FliJ is a small helical protein that helps bacteria export the building blocks of the flagellum. The site in question lay along its helices, on a surface where glutamates and glutamines mingle with a few aromatic and other nonpolar side chains.

The target sequence: MAGDLSVLIRLHKHELDEKQKELKELYDRMEQLEEKQQQLQEAMEREKRAVEESGDDVHFTYAGFRRKADLERAALAKDMQKLEEKIFKTRDEMLDIFGEMKRYDIAQELRLRLEADERRLAETKSLDEIALETFRRNAE

The starting binder, a nanobody: EVQLVESGGGLVQAGGSLGLSCSASGLIFSFYWTGWYRQAPGKQREFVARIFPGGRTLYADTVKGRFTISRDNAKNTVYLQMNSLKPEDTAVYYCSSKGSVNTQYWGQGTLVTVSS

Here is the predicted structure of the unmutated complex.
């Protein structure tokens, strides 16, 4: 059992802080992808309305637009899936670090309580010794 | 089991204001975003506003400057404050939340009617 639990706690706290920064960056990237997906959806809806208002004469142009939009949508979905995997992995790592920190905090608290109990026991023994010496003197 | 429940809809005069709320249960609030959509009779559902985990917001061009989305994490509630309302804002408003890249949750909707 290492006697320097405070160093281990500080090390894990630093690790947790770094993971929180990484997680924020991943969420910022997911936000950017979500914005792109929304913009693409709005563009697709605008083009669909324009085709419906113009009739059948422009359906050929819409088919080409739709194909490109579908490819972009699929690429975004793929990127979002990969990013989500990293987000889940980072969150799992943070939970592991937090669990380790909690165990060290509990161990340190137990140690401090045991040290306080031993100090109280030492004081009680000293008082008992004083009381025993006082009794011996009075018996003479 | 995620449930989203909207409230606050009603009738309001043009130029008026109305606040909507969306309470979430069984959901850790804002996996990727929570937001509002609306659907007018005979029209397709359209995006209104969205709030991300860090507090950043996104608005449809048609509501920018008039609508404000906000969040109270302690109550697991997202709000939509609607000011300077127009008859064109008349719609059923839906709360929605993105729980994963493949999962989007929806509420039952609340009706907002703006009279001229």
């Amino acid at each position: 059992m290492a006697g320097d639990l405070s160093v281990l706690i500080r090390l894990h706290k630093h690790e947790l802080d770094e993971k929180q920064k990484e997680l924020k960056e991943l969420y910022d990237r997911m936000e950017q992808l979500e914005e792109k997906q929304q913009q693409l959806q709005e563009a697709m809806e605008r083009e669909k309305r324009a085709v419906e208002e113009s009739g059948d004469d422009v359906h050929f142009t819409y088919a080409g637009f739709r194909r490109k939009a579908d490819l972009e949508r699929a690429a975004l979905a793929k990127d979002m899936q990969k990013l989500e995997e990293k987000i889940f992995k980072t969150r799992d790592e943070m939970l592991d670090i937090f669990g380790e920190m909690k165990r060290y905090d509990i161990a340190q608290e137990l140690r401090l309580r045991l040290e306080a109990d031993e100090r109280r026991l030492a004081e009680t023994k000293s008082l008992d010794e004083i009381a025993l010496e006082t009794f011996r003197r009075n018996a003479e | 089991e995620v449930q989203l429940v909207e409230s606050g809809g009603g009738l309001v005069q043009a130029g008026g204001s109305l606040g909507l709320s969306c309470s979430a249960s069984g959901l850790i609030f804002s996996f990727y975003w929570t937001g509002w959509y609306r659907q007018a009779p005979g029209k397709q559902r359209e995006f209104v506003a969205r709030i991300f985990p860090g507090g950043r917001t996104l608005y449809a061009d048609t509501v920018k400057g008039r609508f404000t989305i906000s969040r109270d994490n302690a109550k697991n509630t997202v709000y939509l404050q609607m000011n300077s309302l127009k008859p064109e804002d008349t719609a059923v408003y839906y709360c929605s939340s993105k729980g994963s890249v493949n999962t989007q949750y929806w509420g039952q909707g609340t009706l907002v009617t703006v009279s001229s």

Residues are numbered sequentially along each chain, not by an antibody scheme. All structures and binding effects described here came from computation, not measurement.

## Step 1: Y32W, R50N and V101R

The first step changed one residue in each of the nanobody's binding loops, or CDRs. Tyr32 lay against the target's Tyr27 and Met30 and hydrogen-bonded to Glu84, Arg50 hydrogen-bonded to Gln38, and Val101 nestled among Met30, Met80, Gln81 and Glu84.

Predicted binding was far weaker than at the start, and no reliable bound structure emerged. Larger side chains at 32 and 101 may have crowded the interface, but no single swap could be blamed.

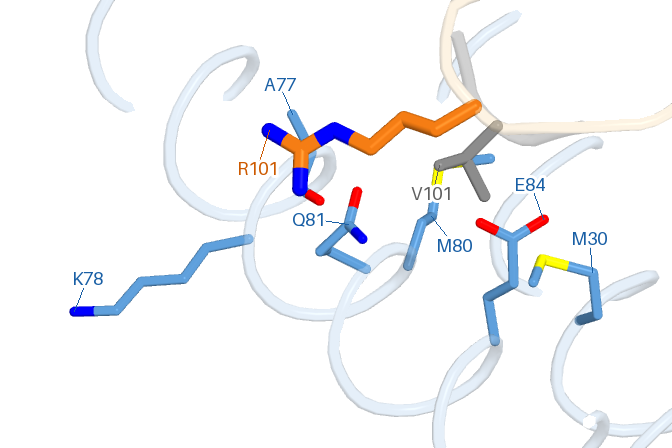
V101R overlaid on the earlier pose, with the old side chain gray, the new one orange, and target residues including Met30, Met80, Gln81 and Glu84 blue. In every panel, a dashed line is a polar contact in that particular model; the description keeps to bonds found in a majority of the models.

## Step 2: R50L, F52Y and R56K

These swaps all fell in CDR2. Besides Arg50's bond to target Gln38, they involved Phe52, which rested on Glu31, and Arg56, which formed salt bridges with Glu31 and Glu35.

Computed binding went down sharply. With the variant's placement uncertain, no contacts could show which swap was responsible.

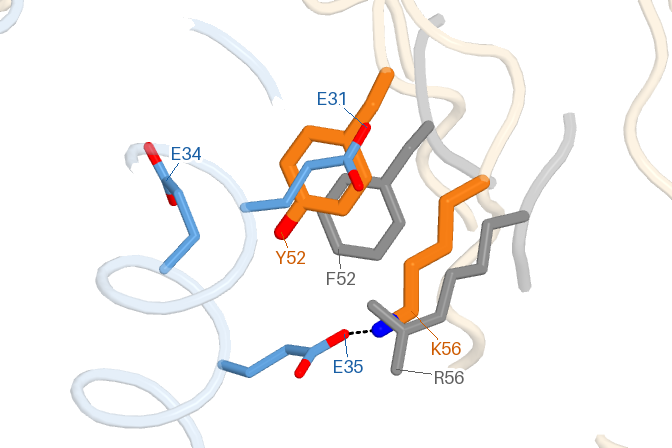
F52Y and R56K beside target Glu31, Glu34 and Glu35.

## Step 3: R50Q

Next, Arg50 alone became glutamine, offering target Gln38 a shorter, neutral hydrogen-bonding partner.

The swap was predicted to impair binding severely and left no dependable pose. Hydrogen-bonding ability was apparently not enough here, and reach or positive charge may matter beside this acidic helix.

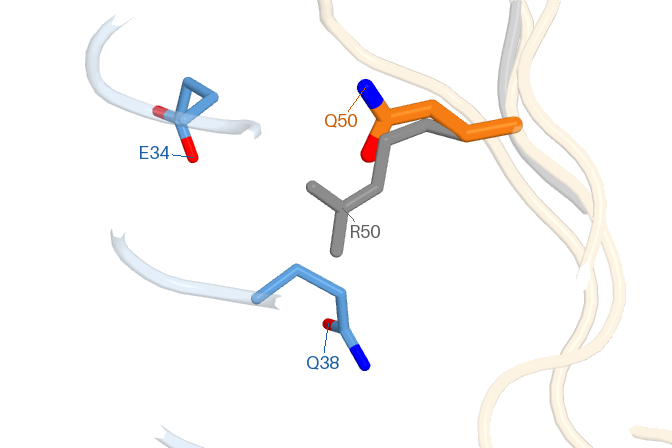
R50Q superimposed on the earlier pose, near target Glu34 and Gln38.

## Step 4: Y32F

This CDR1 swap removed only the hydroxyl of Tyr32, the residue that touched target Tyr27 and Met30 and hydrogen-bonded to Glu84.

That small change was expected to reduce affinity greatly, and the complex could not be modelled with confidence. Since phenylalanine keeps the ring, the likeliest cause was losing the bond to Glu84.

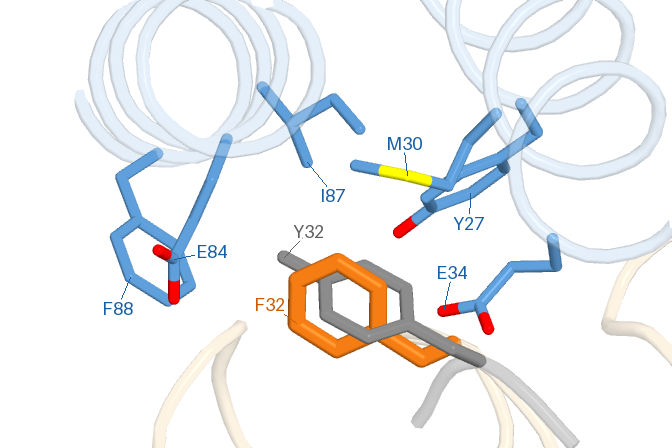
Y32F among target residues including Tyr27, Met30 and Glu84.

## Step 5: R50K, F52M and V101T

Lysine replaced Arg50 opposite target Gln38, and methionine replaced the Phe52 ring on Glu31. Val101, next to the target's Met30 and Met80, became the similarly shaped but polar threonine.

Predicted binding was much weaker, with no trustworthy pose, so the starting design remained the current lead. Losing the ring or placing a hydroxyl between methionines could have been costly, though the effects were not separable.

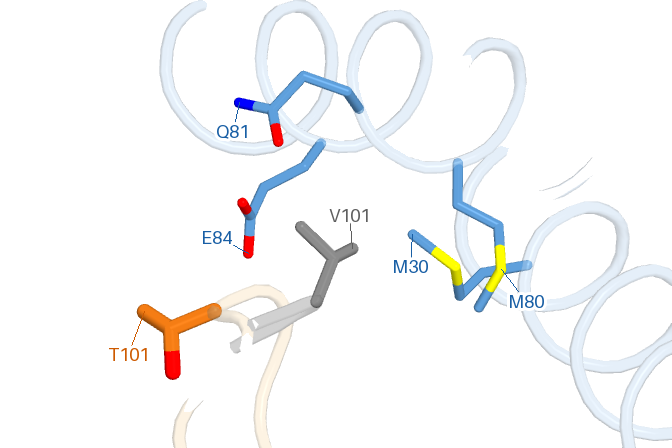
V101T laid onto the earlier pose, with target Met30, Met80, Gln81 and Glu84.

## Step 6: R50K, P53I and G54R

R50K returned with two different CDR2 swaps. Arg50 had bonded to target Gln38 and Pro53 had leaned on Tyr27, while Gly54 had made no lasting contact.

Computed binding went up, and this variant became the current lead. Lys50 kept the hydrogen bond to Gln38 and also pressed against it, and Ile53 stayed on Tyr27. Arg54 stretched across target Lys24, Tyr27, Asp28 and Glu31, forming a salt bridge with Asp28 and a backbone hydrogen bond with Glu31.

Elsewhere, the binder's Tyr32, Phe47 and Phe52 picked up Glu34, Glu42 and Glu35, respectively, while Leu58 let go of Glu35. The new arginine was a plausible contributor, but the gain belonged to all three swaps together.

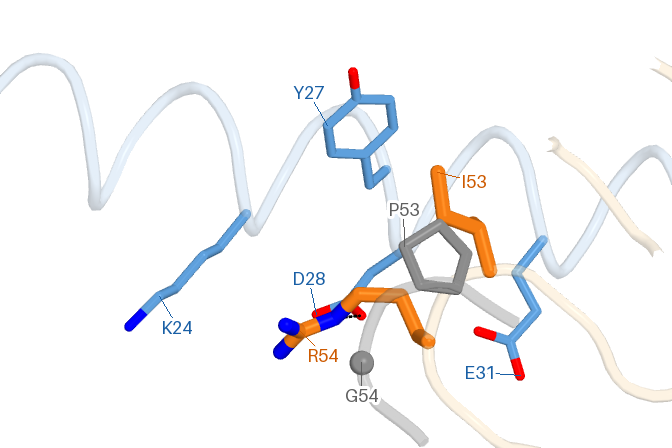
G54R and P53I with target Lys24, Tyr27, Asp28 and Glu31.

## Step 7: W33H

In the new lead, CDR1's Trp33 lay against target Glu34 and hydrogen-bonded to it. Histidine took its place.

This was predicted to weaken binding drastically, and no convincing pose remained. Histidine can also donate a hydrogen bond, but its smaller ring probably could not match tryptophan's reach and surface.

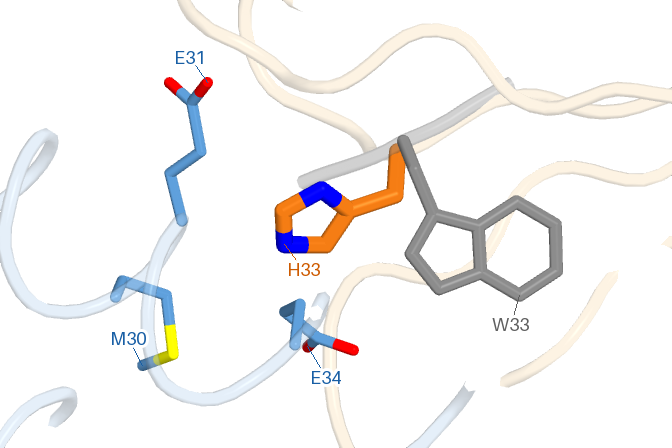
W33H overlaid on the earlier pose, beside target Met30, Glu31 and Glu34.

## Step 8: R56K

Arg56, which by now made a salt bridge with target Glu35 and a backbone hydrogen bond with Glu31, was swapped for lysine.

Predicted binding was stronger, and the swap was carried forward. Lys56 preserved both interactions and settled against both glutamates, perhaps because its slimmer tip fitted more easily. This suggested that the loss in step 2 came from the accompanying swaps or the different background.

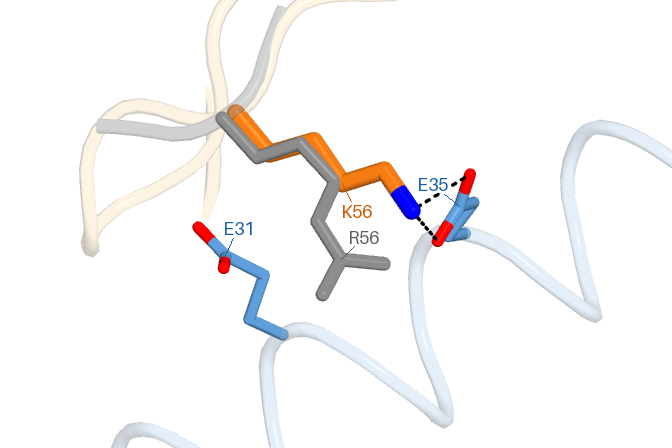
R56K next to target Glu31 and Glu35.

## Step 9: I53M, R54G and K98R

Ile53 touched target Tyr27, and Arg54 spanned Tyr27, Asp28 and Glu31. Both were swapped along with CDR3's Lys98, which paired with Glu34 and hydrogen-bonded to Gln37.

The combination was expected to reduce affinity substantially and was dropped. Met53 still touched Tyr27 and Arg98 kept both polar links, but Gly54 only grazed Glu31. The binder also lost Tyr32's contact with Glu34 and Lys56's backbone bond to Glu31. Removing Arg54 and its bridge to Asp28 seemed the likeliest cause, though it was not tested alone.

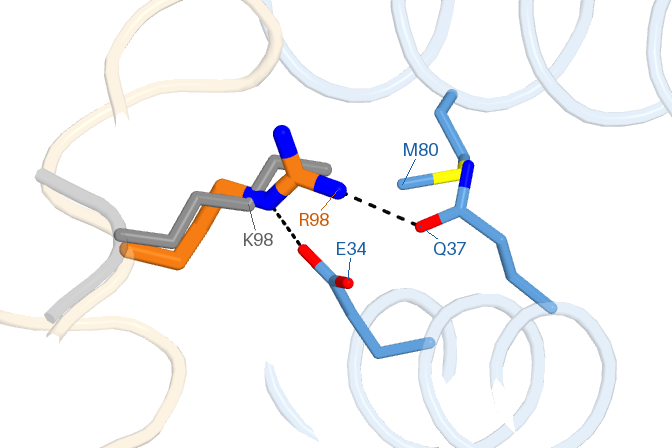
K98R with target Glu34, Gln37 and Met80.

## Step 10: L58F

Leu58 in CDR2, now resting on target Gln38, became phenylalanine.

The swap was predicted to improve binding and joined the current lead. Phe58 covered Gln39 and Glu42 as well as Gln38, and the binder's Phe29 gained a contact with target Arg91. A broad ring probably lay across these long side chains better than leucine could.

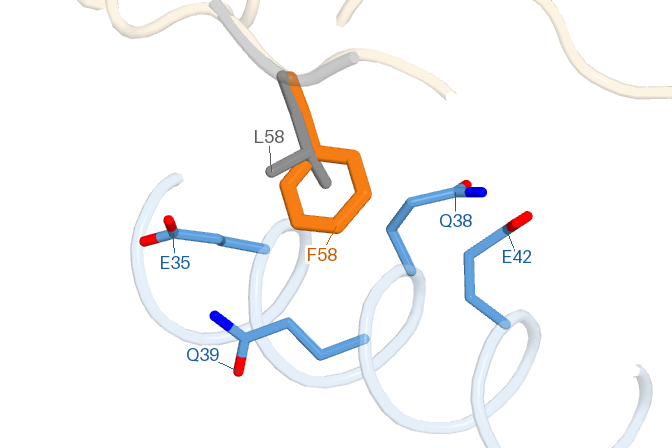
L58F alongside target Glu35, Gln38, Gln39 and Glu42.

## Step 11: T57L

Leucine replaced the neighbouring Thr57, a CDR2 residue with no consistent target contact.

Computed binding hardly moved, so threonine stayed. Leu57 did not engage the target either, which likely left its extra nonpolar surface unused.

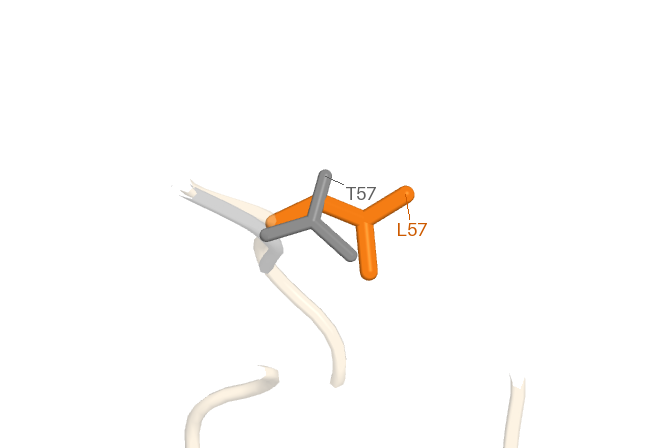
T57L, with no target residue near enough to be drawn.

## Step 12: G99K

This swap added a positive side chain at Gly99, a CDR3 position without a stable partner on the target.

Expected affinity was about the same, and the swap was not kept. Lys99 found no lasting partner, suggesting that extra charge does little unless it is placed where it can pair.

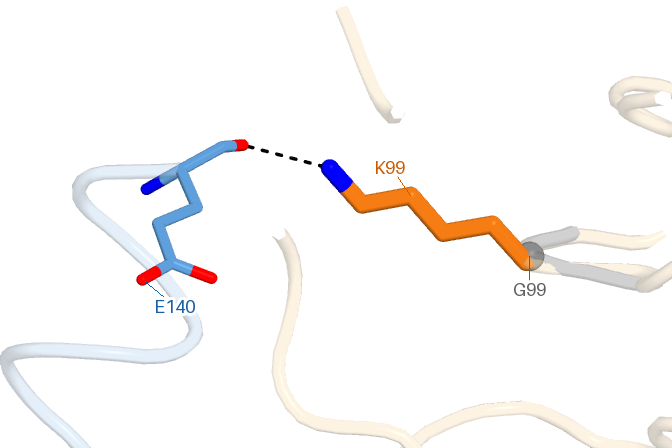
G99K with target Glu140.

## Step 13: F52H

The binder's Phe52 lay across target Glu31, Glu34 and Glu35. Histidine put a smaller, more polar ring there.

Computed binding went down steeply, and the nanobody could no longer be placed reliably. Glutamates have nonpolar stems beneath their charged tips, and phenylalanine may have suited those stems better.

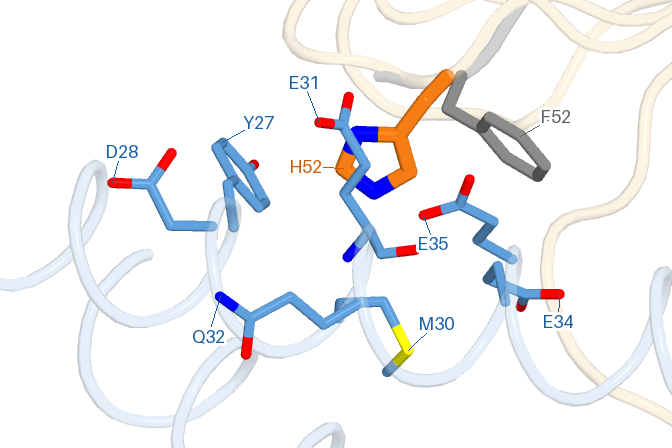
F52H superimposed on the earlier pose, with target residues including Glu31, Glu34 and Glu35.

## Step 14: Q104E

Gln104 in CDR3 had no persistent contact with the target. Glutamate kept its shape and added a negative charge.

Predicted binding was essentially unchanged, and the current lead stood. Glu104 also stayed clear of the target, presumably too far away for its charge to matter.

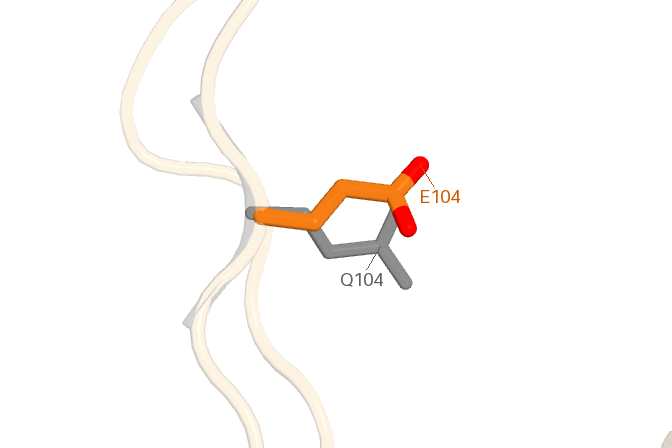
Q104E, with no target residue within drawing distance.

## Step 15: R54N, K56N and F58Q

Three CDR2 residues became neutral amides. Arg54 had formed a salt bridge with target Asp28, Lys56 another with Glu35, and Phe58 had covered Gln38, Gln39 and Glu42.

Together the swaps were predicted to impair binding heavily, leaving no credible pose. The amides probably could not replace the charge pairing and the ring, although each swap's share was unknown.

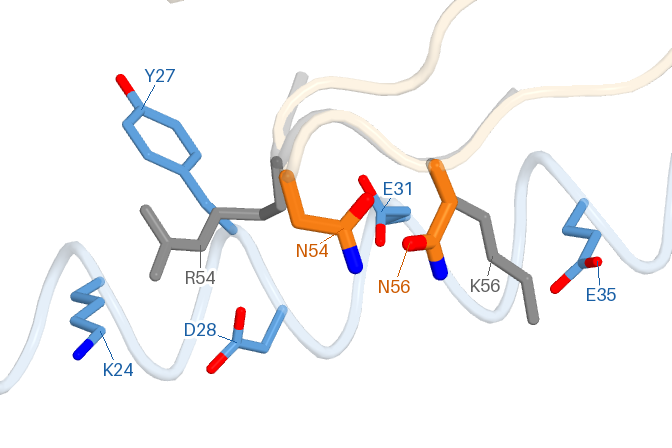
R54N and K56N laid onto the earlier pose, near target residues including Asp28, Glu31 and Glu35.

## Step 16: S30T, R54Y and S100D

Ser30 in CDR1 made a backbone hydrogen bond with target Arg91, and Ser100 in CDR3 brushed Glu84 and Phe88. Arg54 held Asp28 and Glu31, despite sitting near the like charge of target Lys24.

With all three swapped, predicted binding was far weaker, and the variant was set aside. The nanobody shifted: Tyr54 touched only Tyr27, Thr30 scarcely reached Arg91, and Asp100 sat against Phe88. The binder's Tyr32, Lys50 and Gly55 lost interactions too. The missing salt bridge may have contributed, as may placing an acid near target Glu84.

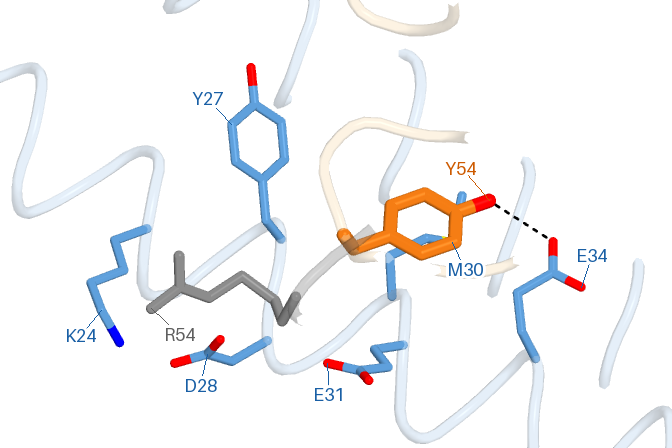
R54Y among target residues including Lys24, Tyr27, Asp28 and Glu31.

## The final design and what FliJ wants

The best design came from step 10 and carried R50K, P53I, G54R, R56K and L58F, all in CDR2. Its predicted binding was far stronger than the starting nanobody's, and its interface was modelled with confidence.

Its sequence: EVQLVESGGGLVQAGGSLGLSCSASGLIFSFYWTGWYRQAPGKQREFVAKIFIRGKTFYADTVKGRFTISRDNAKNTVYLQMNSLKPEDTAVYYCSSKGSVNTQYWGQGTLVTVSS

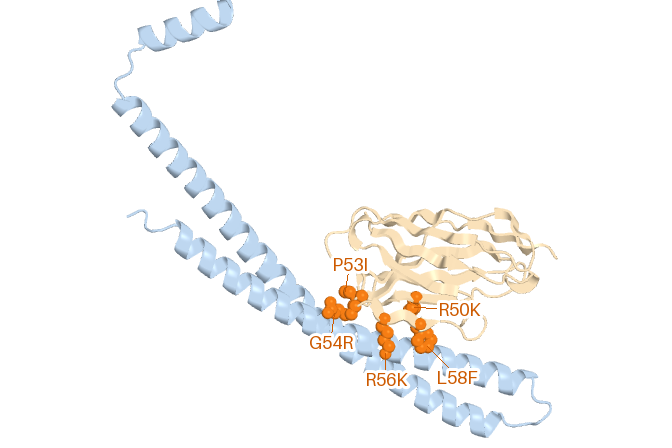
The whole final complex, with the target pale blue, the binder pale orange, and side chains that differ from the start as orange spheres.

The predictions favored positive side chains placed directly opposite target acids: Arg54 at Asp28, Lys56 at Glu35 and Lys98 at Glu34. Lysine outdid arginine at 56, while Lys50 on Gln38 and Ile53 on Tyr27 were favored as part of a set with Arg54.

They also favored aromatic rings along the helices. The binder's Phe52 and Phe58 covered glutamate and glutamine side chains, while Tyr32 and Trp33 added hydrogen bonds to target Glu84 and Glu34. Small, nonpolar Val101 remained against Met80 and Glu84, though its replacements were only tried in combinations.

The clearest things to avoid were removing the hydroxyl at 32, shrinking the ring at 33 or 52 to histidine, and putting glutamine at 50. Every combination that gave up Arg54 was also predicted to weaken binding greatly, and the swaps at 57, 99 and 104, which made no steady contact with FliJ, offered no appreciable gain.